The target is the sulfur carrier protein ThiS from Chloroflexota: MSIIEIERCKQLILNVTINGELRQFSKEILLPELLKNLGVNERFIAIAYNGSVLRREEIGSVTLKDGDILELVRPVGGG

The starting antibody Fv, numbered sequentially along VH and along VL, is: VH: QVQLQESGPGLVEPSGTLSLTCAVSGGSFGDFDIFTWVRQTPGTGLEWIGEIYLDGSTNYNPSLKSRVTISVDKSKNQFSLKLSSVIAADTAAYYCARVVLSRVIEYYWGQGTLVTVSS VL: DIQMTQSPSSLSASVGDRVSITCRASQNIGKDLNWYQQKPGKAPKLLINAAKTLQSGVPSRVSGSGSGTDFTLTISSLQSEDFATYYCQQDYSLWLTFGQGTKVEIK

The predicted pose of the binder on its target:
Amino acid sequence: MSIIEIERCKQLILNVTINGELRQFSKEILLPELLKNLGVNERFIAIAYNGSVLRREEIGSVTLKDGDILELVRPVGGG
Amino acid sequence: QVQLQESGPGLVEPSGTLSLTCAVSGGSFGDFDIFTWVRQTPGTGLEWIGEIYLDGSTNYNPSLKSRVTISVDKSKNQFSLKLSSVIAADTAAYYCARVVLSRVIEYYWGQGTLVTVSS
Amino acid sequence: DIQMTQSPSSLSASVGDRVSITCRASQNIGKDLNWYQQKPGKAPKLLINAAKTLQSGVPSRVSGSGSGTDFTLTISSLQSEDFATYYCQQDYSLWLTFGQGTKVEIK
Repeated sequence: MSIIEIERCKQLILNVTINGELRQFSKEILLPELLKNLGVNERFIAIAYNGSVLRREEIGSVTLKDGDILELVRPVGGG
Repeated sequence: QVQLQESGPGLVEPSGTLSLTCAVSGGSFGDFDIFTWVRQTPGTGLEWIGEIYLDGSTNYNPSLKSRVTISVDKSKNQFSLKLSSVIAADTAAYYCARVVLSRVIEYYWGQGTLVTVSS
Repeated sequence: DIQMTQSPSSLSASVGDRVSITCRASQNIGKDLNWYQQKPGKAPKLLINAAKTLQSGVPSRVSGSGSGTDFTLTISSLQSEDFATYYCQQDYSLWLTFGQGTKVEIK
């Protein structure tokens, strides 16, 4: 394993697909922190995590893993 | 048209429980609506009490959290506030509000109700 | 807790004046800052969401600016209906907080 490969192994790279676009992160990240980094207010968004719509109580407990898929959708209300 | 109406006793004894209901008319509850309680005194301004989602999830003001319960009843189109162990400082105008998530974020407020904690 | 500090606490102004109210957050809140107007005996009315997005029906003389920790509400030419108390409010955290309010009074 070369010095360059050792340096790459020391750096955690998470590949998360968000609304169909691949994003990379250098460390494990909680979903609320990810939303803040994206400038998204979790109060006003619906989230599907790996195909399942999250309940509000679940958002704070999600730690993103490599290969995770998020769909972030602004809900369309009645009226 | 969405309309909100607070109701409940206007007078509560010290150490008792303040209990208010907000009746919502003019549409059914959306799955992502936010149901909110705010209070205000002339001297202290606006203070957020907490919020509840239709799935029962809550966020409470940390300074009130130990005394606050907010609940929602979809079948009655109502949500409620209970504040236990009240003191004189809990005397305030209490407002309910509903946040509707649509193409724009829409805020609907009740007219407020005064609750006095008698000495 | 994110503390919101408004300045000034009150001001006196005349119709036609330009008025600016500042709001400072105790930490970076991005653009997650709302402005409310409240008249006596009435519920608060949301004017601005997300620091600068005007709500429907709010006149264009009202504007918001800023991000991070420092925010400003500006009324470019004060009208008689603008005499009210104004509050900033952060919705960055799950625990919402208001500023203490700024009363805008007729001079």

All structures and binding outcomes here come from computational prediction, not from measurement.

What happens when VH F32W, S102T and I105Y are combined with VL Y92R? Predicted binding is much weaker. In the starting design, VH F32 rests against target A46 and P75, VH I105 against target F44, and VL Y92 against target K36, while VH S102 only grazes the target's tail. The variant has no reliable pose. Larger rings may crowd the hydrophobic contacts, and arginine may repel target K36, but no single substitution can be blamed. The starting design remains the current lead.

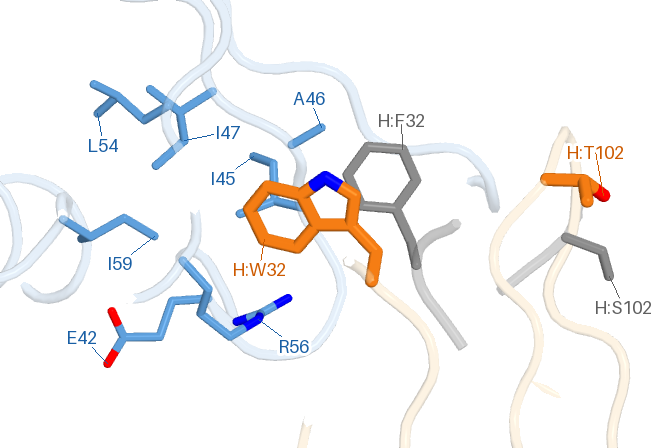
VH F32W and S102T are shown with target residues including A46 and R56, with old side chains gray, new ones orange and the target's residues blue. These views use one predicted model apiece and draw its polar contacts as dashes; the text follows the consensus of the predictions, so the two can differ.

How does VL L96P, in CDR-L3, affect the design? The predicted effect is negative. Leucine lies against target R43, and with proline the model cannot place the binder confidently. Proline has less reach and restricts the backbone, either of which could disturb that contact.

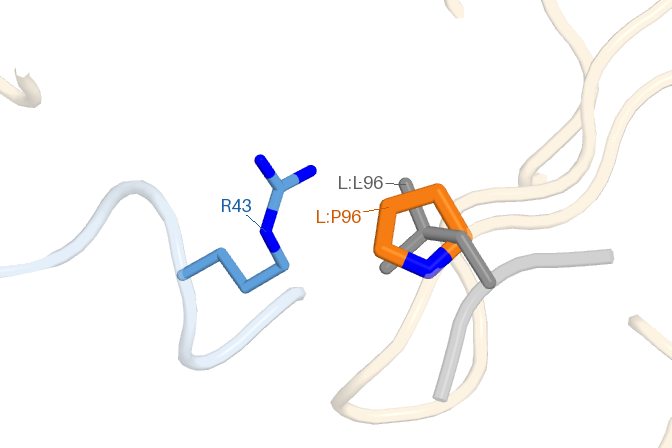
VL L96P is shown with target R43.

What about VH D55N, in CDR-H2? This design is a poorer predicted binder, with an uncertain pose. The aspartate hydrogen-bonds to target R55 through its backbone, which asparagine could also do. The negative charge may therefore matter beside target R55 and R56.

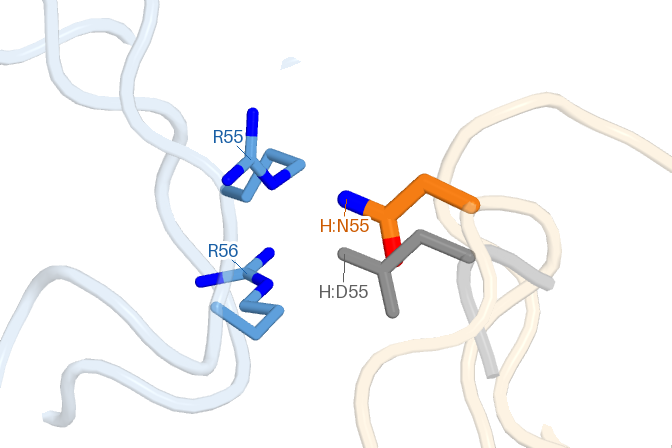
VH D55N is shown with target R55 and R56.

What follows from VH F32G, L101P and S102T together with VL D32S? Predicted binding is about the same. VH G32 gives up the ring's packing on target A46 and P75. VH P101 still meets target F44 but loses leucine's contact with P75 and, having no amide hydrogen, its backbone bond to G77. VH T102 gains a backbone bond to target R74 as VH R103 loses one, and VL position 32 skims target N41 as before. With other contacts also shifting, gains and losses appear to cancel, and the current lead stays.

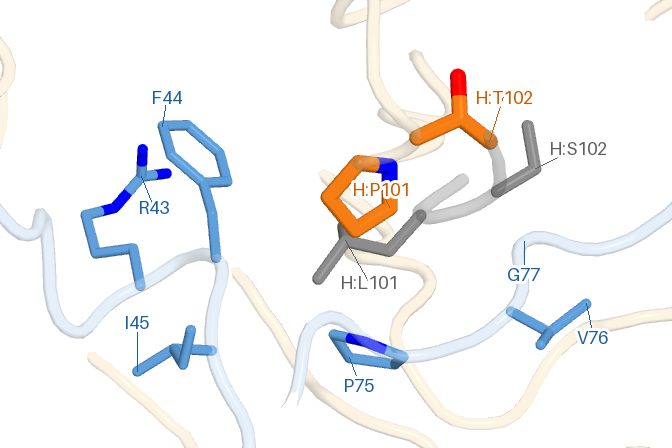
VH L101P and S102T are shown with target residues including F44, P75 and G77.

How does a design with VH E51Y and I105V plus VL D91R and Y92D fare? The predicted effect is strongly negative, and no dependable pose emerges. In the current lead, VH E51 forms a salt bridge with target R43, and VL D91 hydrogen-bonds to target N41 and R43. Removing both acids and adding an arginine plausibly makes this pocket hostile to R43. The contacts of VH I105 with target F44 and VL Y92 with target K36 may suffer too.

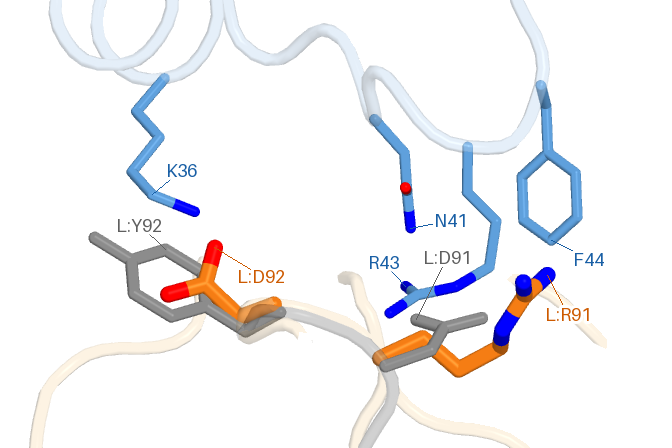
VL D91R and Y92D, laid onto the earlier design's pose, are shown with target K36, N41, R43 and F44.

What does pairing VH F32V with L101F do? It gives a much poorer predicted binder that the model cannot position reliably. Both original side chains touch target P75, with VH F32 also reaching A46 and VH L101 reaching F44. The replacements are still hydrophobic, so shape may be the difficulty.

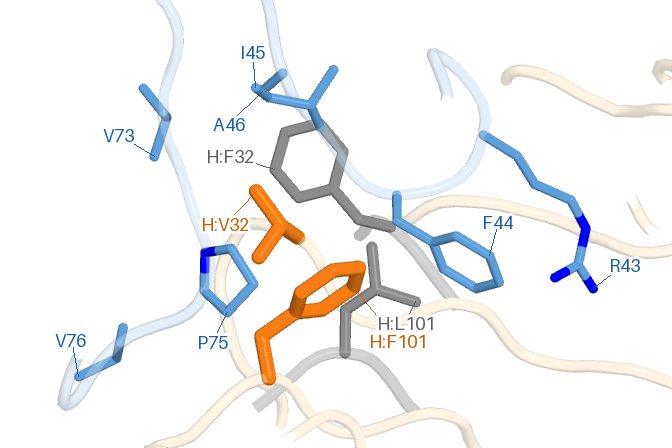
VH F32V and L101F are shown with target residues including F44, A46 and P75.

What is the effect of VH N59F, in CDR-H2? Predicted binding is much stronger. Asparagine makes no steady contact, whereas phenylalanine lies against target R56 and E57. Charged residues have aliphatic stems that a ring can cover, and this added packing seems to outweigh the lost contacts of VL S93 with target R43 and VL L94 with target E42. This design becomes the current lead.

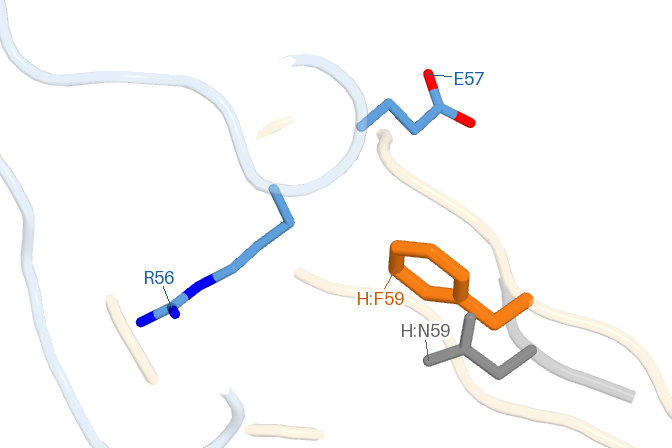
VH N59F is shown with target R56 and E57.

How does the charge reversal VH R103E, in CDR-H3, play out? The predicted effect is neutral. In the current lead the arginine has no steady contact, and glutamate only brushes target R74. Opposite charges probably offer little without a close pairing, and the substitution is not kept.

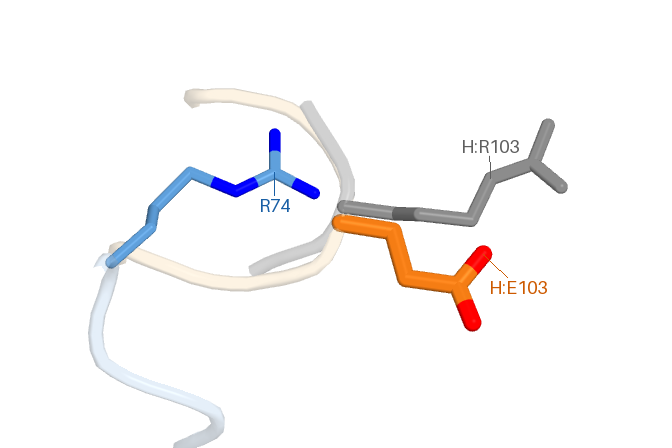
VH R103E is shown with target R74.

What comes of VH S28R, Y53W and G56W with VL D91V? Predicted binding is far weaker, and the pose is unresolved. VH S28 has no steady contact to lose, but VH Y53 leans on target R56 and VH G56 sits just beside target R55 and E57, where tryptophans may not fit. Valine also removes the side chain with which VL D91 now bonds to target N41 and forms a salt bridge with R43. Any of these could contribute.

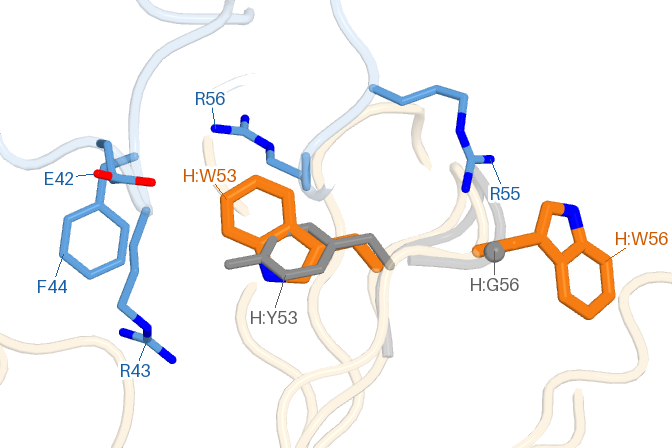
VH Y53W and G56W, laid onto the earlier design's pose, are shown with target residues including R43, R55 and R56.

How does the binder respond to VH I34V and Y107K? The predicted effect is strongly negative. VH I34 nestles against target R43 and F44, which the shorter valine no longer reaches steadily. VH K107 loses tyrosine's light touch on the same pair, and VH F59 slips off target E57. New backbone bonds from VL D91 and S93 to target R43 apparently fail to compensate.

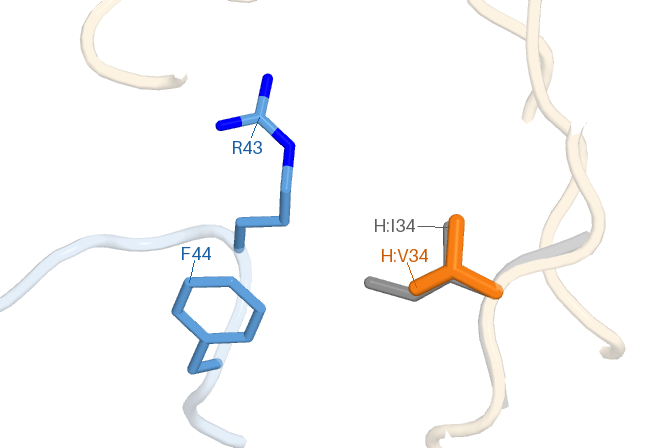
VH I34V is shown with target R43 and F44.

What changes with VH F35L and S102G? This design is a better predicted binder. VH position 35 has no steady target contact with either residue, and VH position 102 only skims target P75 and G77 before and after. The new contact is elsewhere, between VH V100 and target G78. The smaller residues may let CDR-H3 settle against the tail, though the contacts do not establish a cause. Both substitutions enter the current lead.

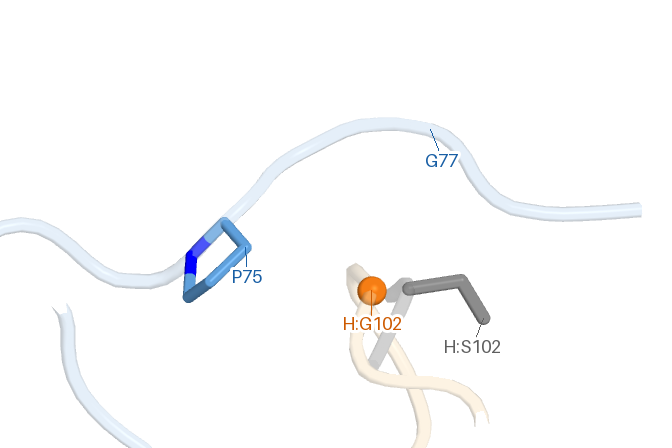
VH S102G is shown with target P75 and G77.

What results from VH F32G, L101P and R103E with VL G30N? Predicted binding is stronger. VH G32 trades packing on target A46 and P75 for a backbone-to-backbone bond with V76, and VH P101 covers target P75 and G77 where leucine covered F44 and P75. VH E103 only grazes target R74, while VL N30 adds a hydrogen bond to the backbone of target K36.

Nearby, VH D31, D33 and R98 gain bonds to the backbone of target V76, G78 and G79, respectively, although VH V100 leaves target G78 and VL D91 leaves target F44. A glycine-rich tail offers mostly backbone, so this network suits it. The VH substitutions all appeared earlier in designs with no predicted gain, so the credit cannot be assigned to any one of them. The whole set joins the current lead.

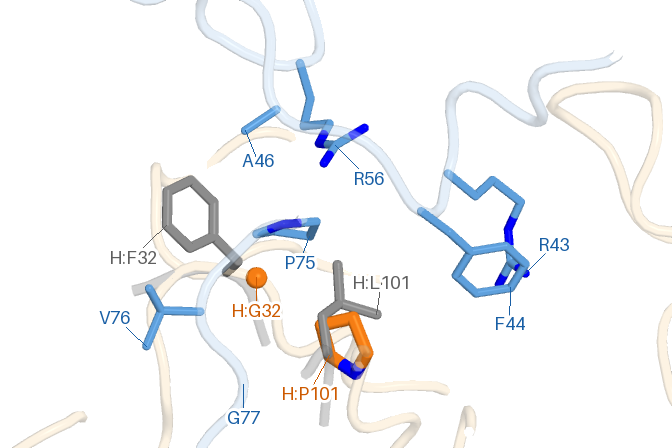
VH F32G and L101P are shown with target residues including A46, P75, V76 and G77.

Where do VH S57Y and I105W take the design? They make it a much poorer predicted binder, without a trustworthy pose. VH S57 fits against target R56 and E57 and hydrogen-bonds to R55 and the E57 backbone, while VH I105 rests on target F44. Large rings may overfill either site.

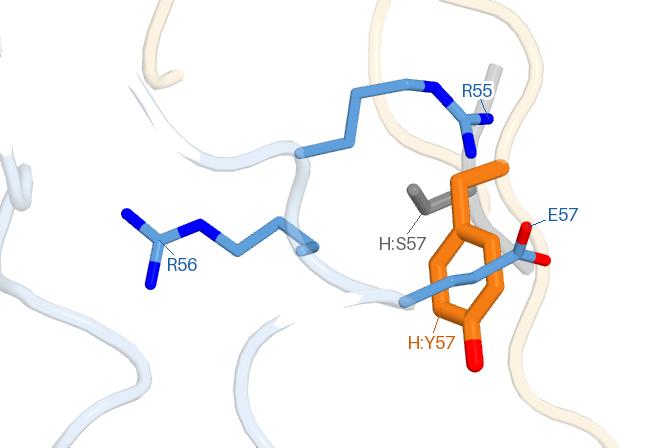
VH S57Y, laid onto the earlier design's pose, is shown with target R55, R56 and E57.

What does VH G56I do in CDR-H2? Its predicted effect is strongly negative, and the binder's placement becomes uncertain. Glycine makes only a glancing contact with target R55, so its value may lie in leaving room or permitting a tight turn. The earlier design containing VH G56W fits this reading.

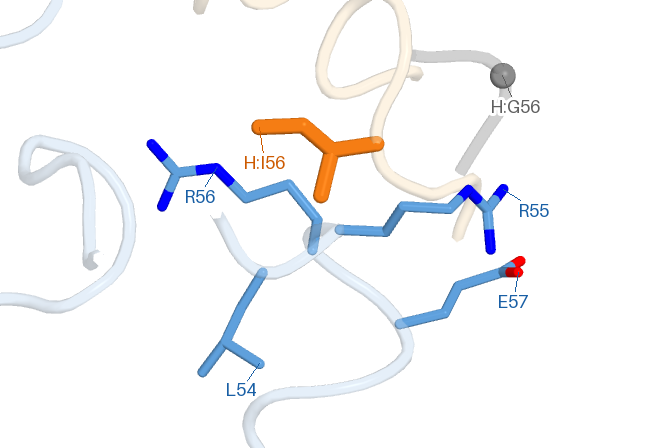
VH G56I, laid onto the earlier design's pose, is shown with target L54, R55, R56 and E57.

How does VH Y53L compare with the current lead? Predicted binding is much weaker. Leucine still touches target R56, but VH D55 and S57 lose contacts with that residue, and VH D31 loses its backbone bond to target V76. Tyrosine's particular size and flat shape may hold the surrounding loops in position.

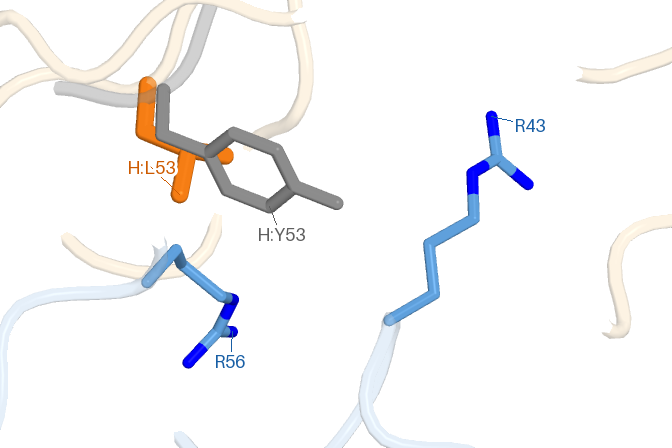
VH Y53L is shown with target R43 and R56.

What is the outcome of VH F59K, V100I and G102S with VL L96V? The design is a poorer predicted binder. VH K59 forms a salt bridge with target E42 but gives up the ring's packing on R56 and E57, and VL V96 hardly reaches target R43. VH positions 100 and 102 keep similar contacts, while VH T58 loses its bond to target E57 and VH V99 leaves target F44. The new charge pair seems insufficient to offset the lost packing.

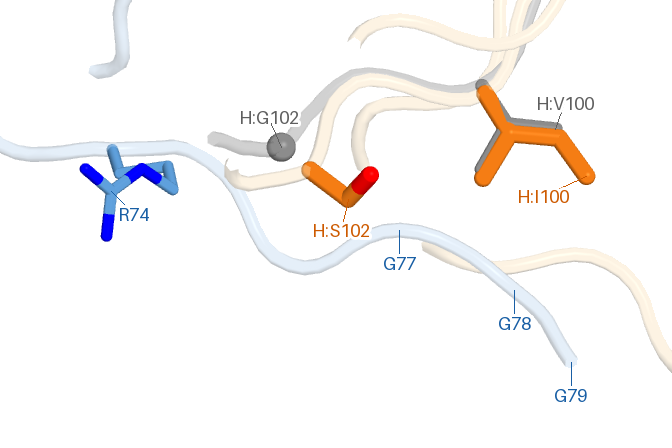
VH V100I and G102S are shown with target R74, G77, G78 and G79.

What happens when VH I34V accompanies E103Y? Predicted binding is weaker. VH Y103 settles against target R74, which glutamate only brushed, but VH V34 loses target F44 and keeps only a faint touch on R43. VH T58 and F59 also lose their hold on target E57. Both designs containing VH I34V fall behind, which suggests that isoleucine's extra carbon matters, though neither tests it alone.

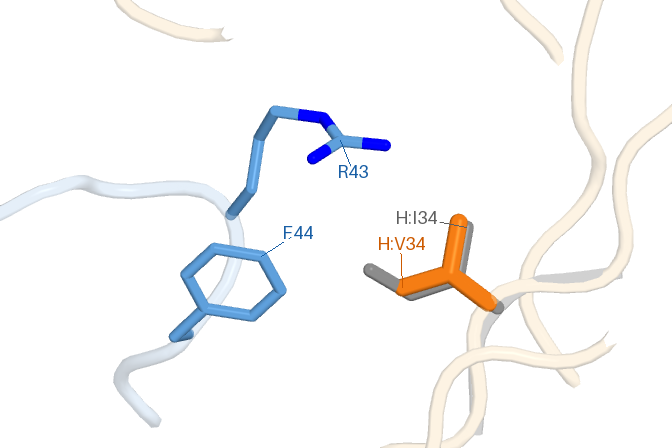
VH I34V is shown with target R43 and F44.

The best design overall carries VH F32G, F35L, N59F, L101P, S102G and R103E with VL G30N. It is a much better predicted binder than the starting design, and its interface is modelled with confidence.

Its sequence is: VH: QVQLQESGPGLVEPSGTLSLTCAVSGGSFGDGDILTWVRQTPGTGLEWIGEIYLDGSTFYNPSLKSRVTISVDKSKNQFSLKLSSVIAADTAAYYCARVVPGEVIEYYWGQGTLVTVSS VL: DIQMTQSPSSLSASVGDRVSITCRASQNINKDLNWYQQKPGKAPKLLINAAKTLQSGVPSRVSGSGSGTDFTLTISSLQSEDFATYYCQQDYSLWLTFGQGTKVEIK

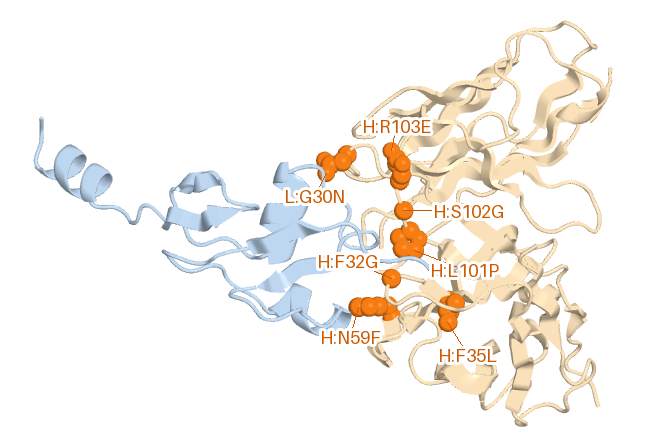
The whole final complex is shown with the target pale blue, the binder pale orange and side chains that differ from the start as orange spheres.

Around target R43 and F44, the predictions favor an acid at VH E51 and well-fitted aliphatic side chains at VH I34, VH I105 and VL L96. Beside them, VL D91 hydrogen-bonds to target N41, and VL N30 and Y92 hold target K36. Along target R55 to E57, the predictions favor aromatic rings at VH Y53 and F59, an acid at VH D55, glycine at VH G56 and a small polar residue at VH S57. Of the gains, only that from VH F59 is shown by a single substitution. For the tail from target P75 to G79, the favored arrangement combines compact VH G32, P101 and G102 with backbone-binding partners at VH S28, D31, D33 and R98.

The predictions argue against bulk at VH positions 56, 57 and 105, shorter side chains at VH I34 and VL L96, replacing VH Y53, and removing the acids near the target's arginines. Several of these warnings rest on combined substitutions, so they are less certain than those tested alone.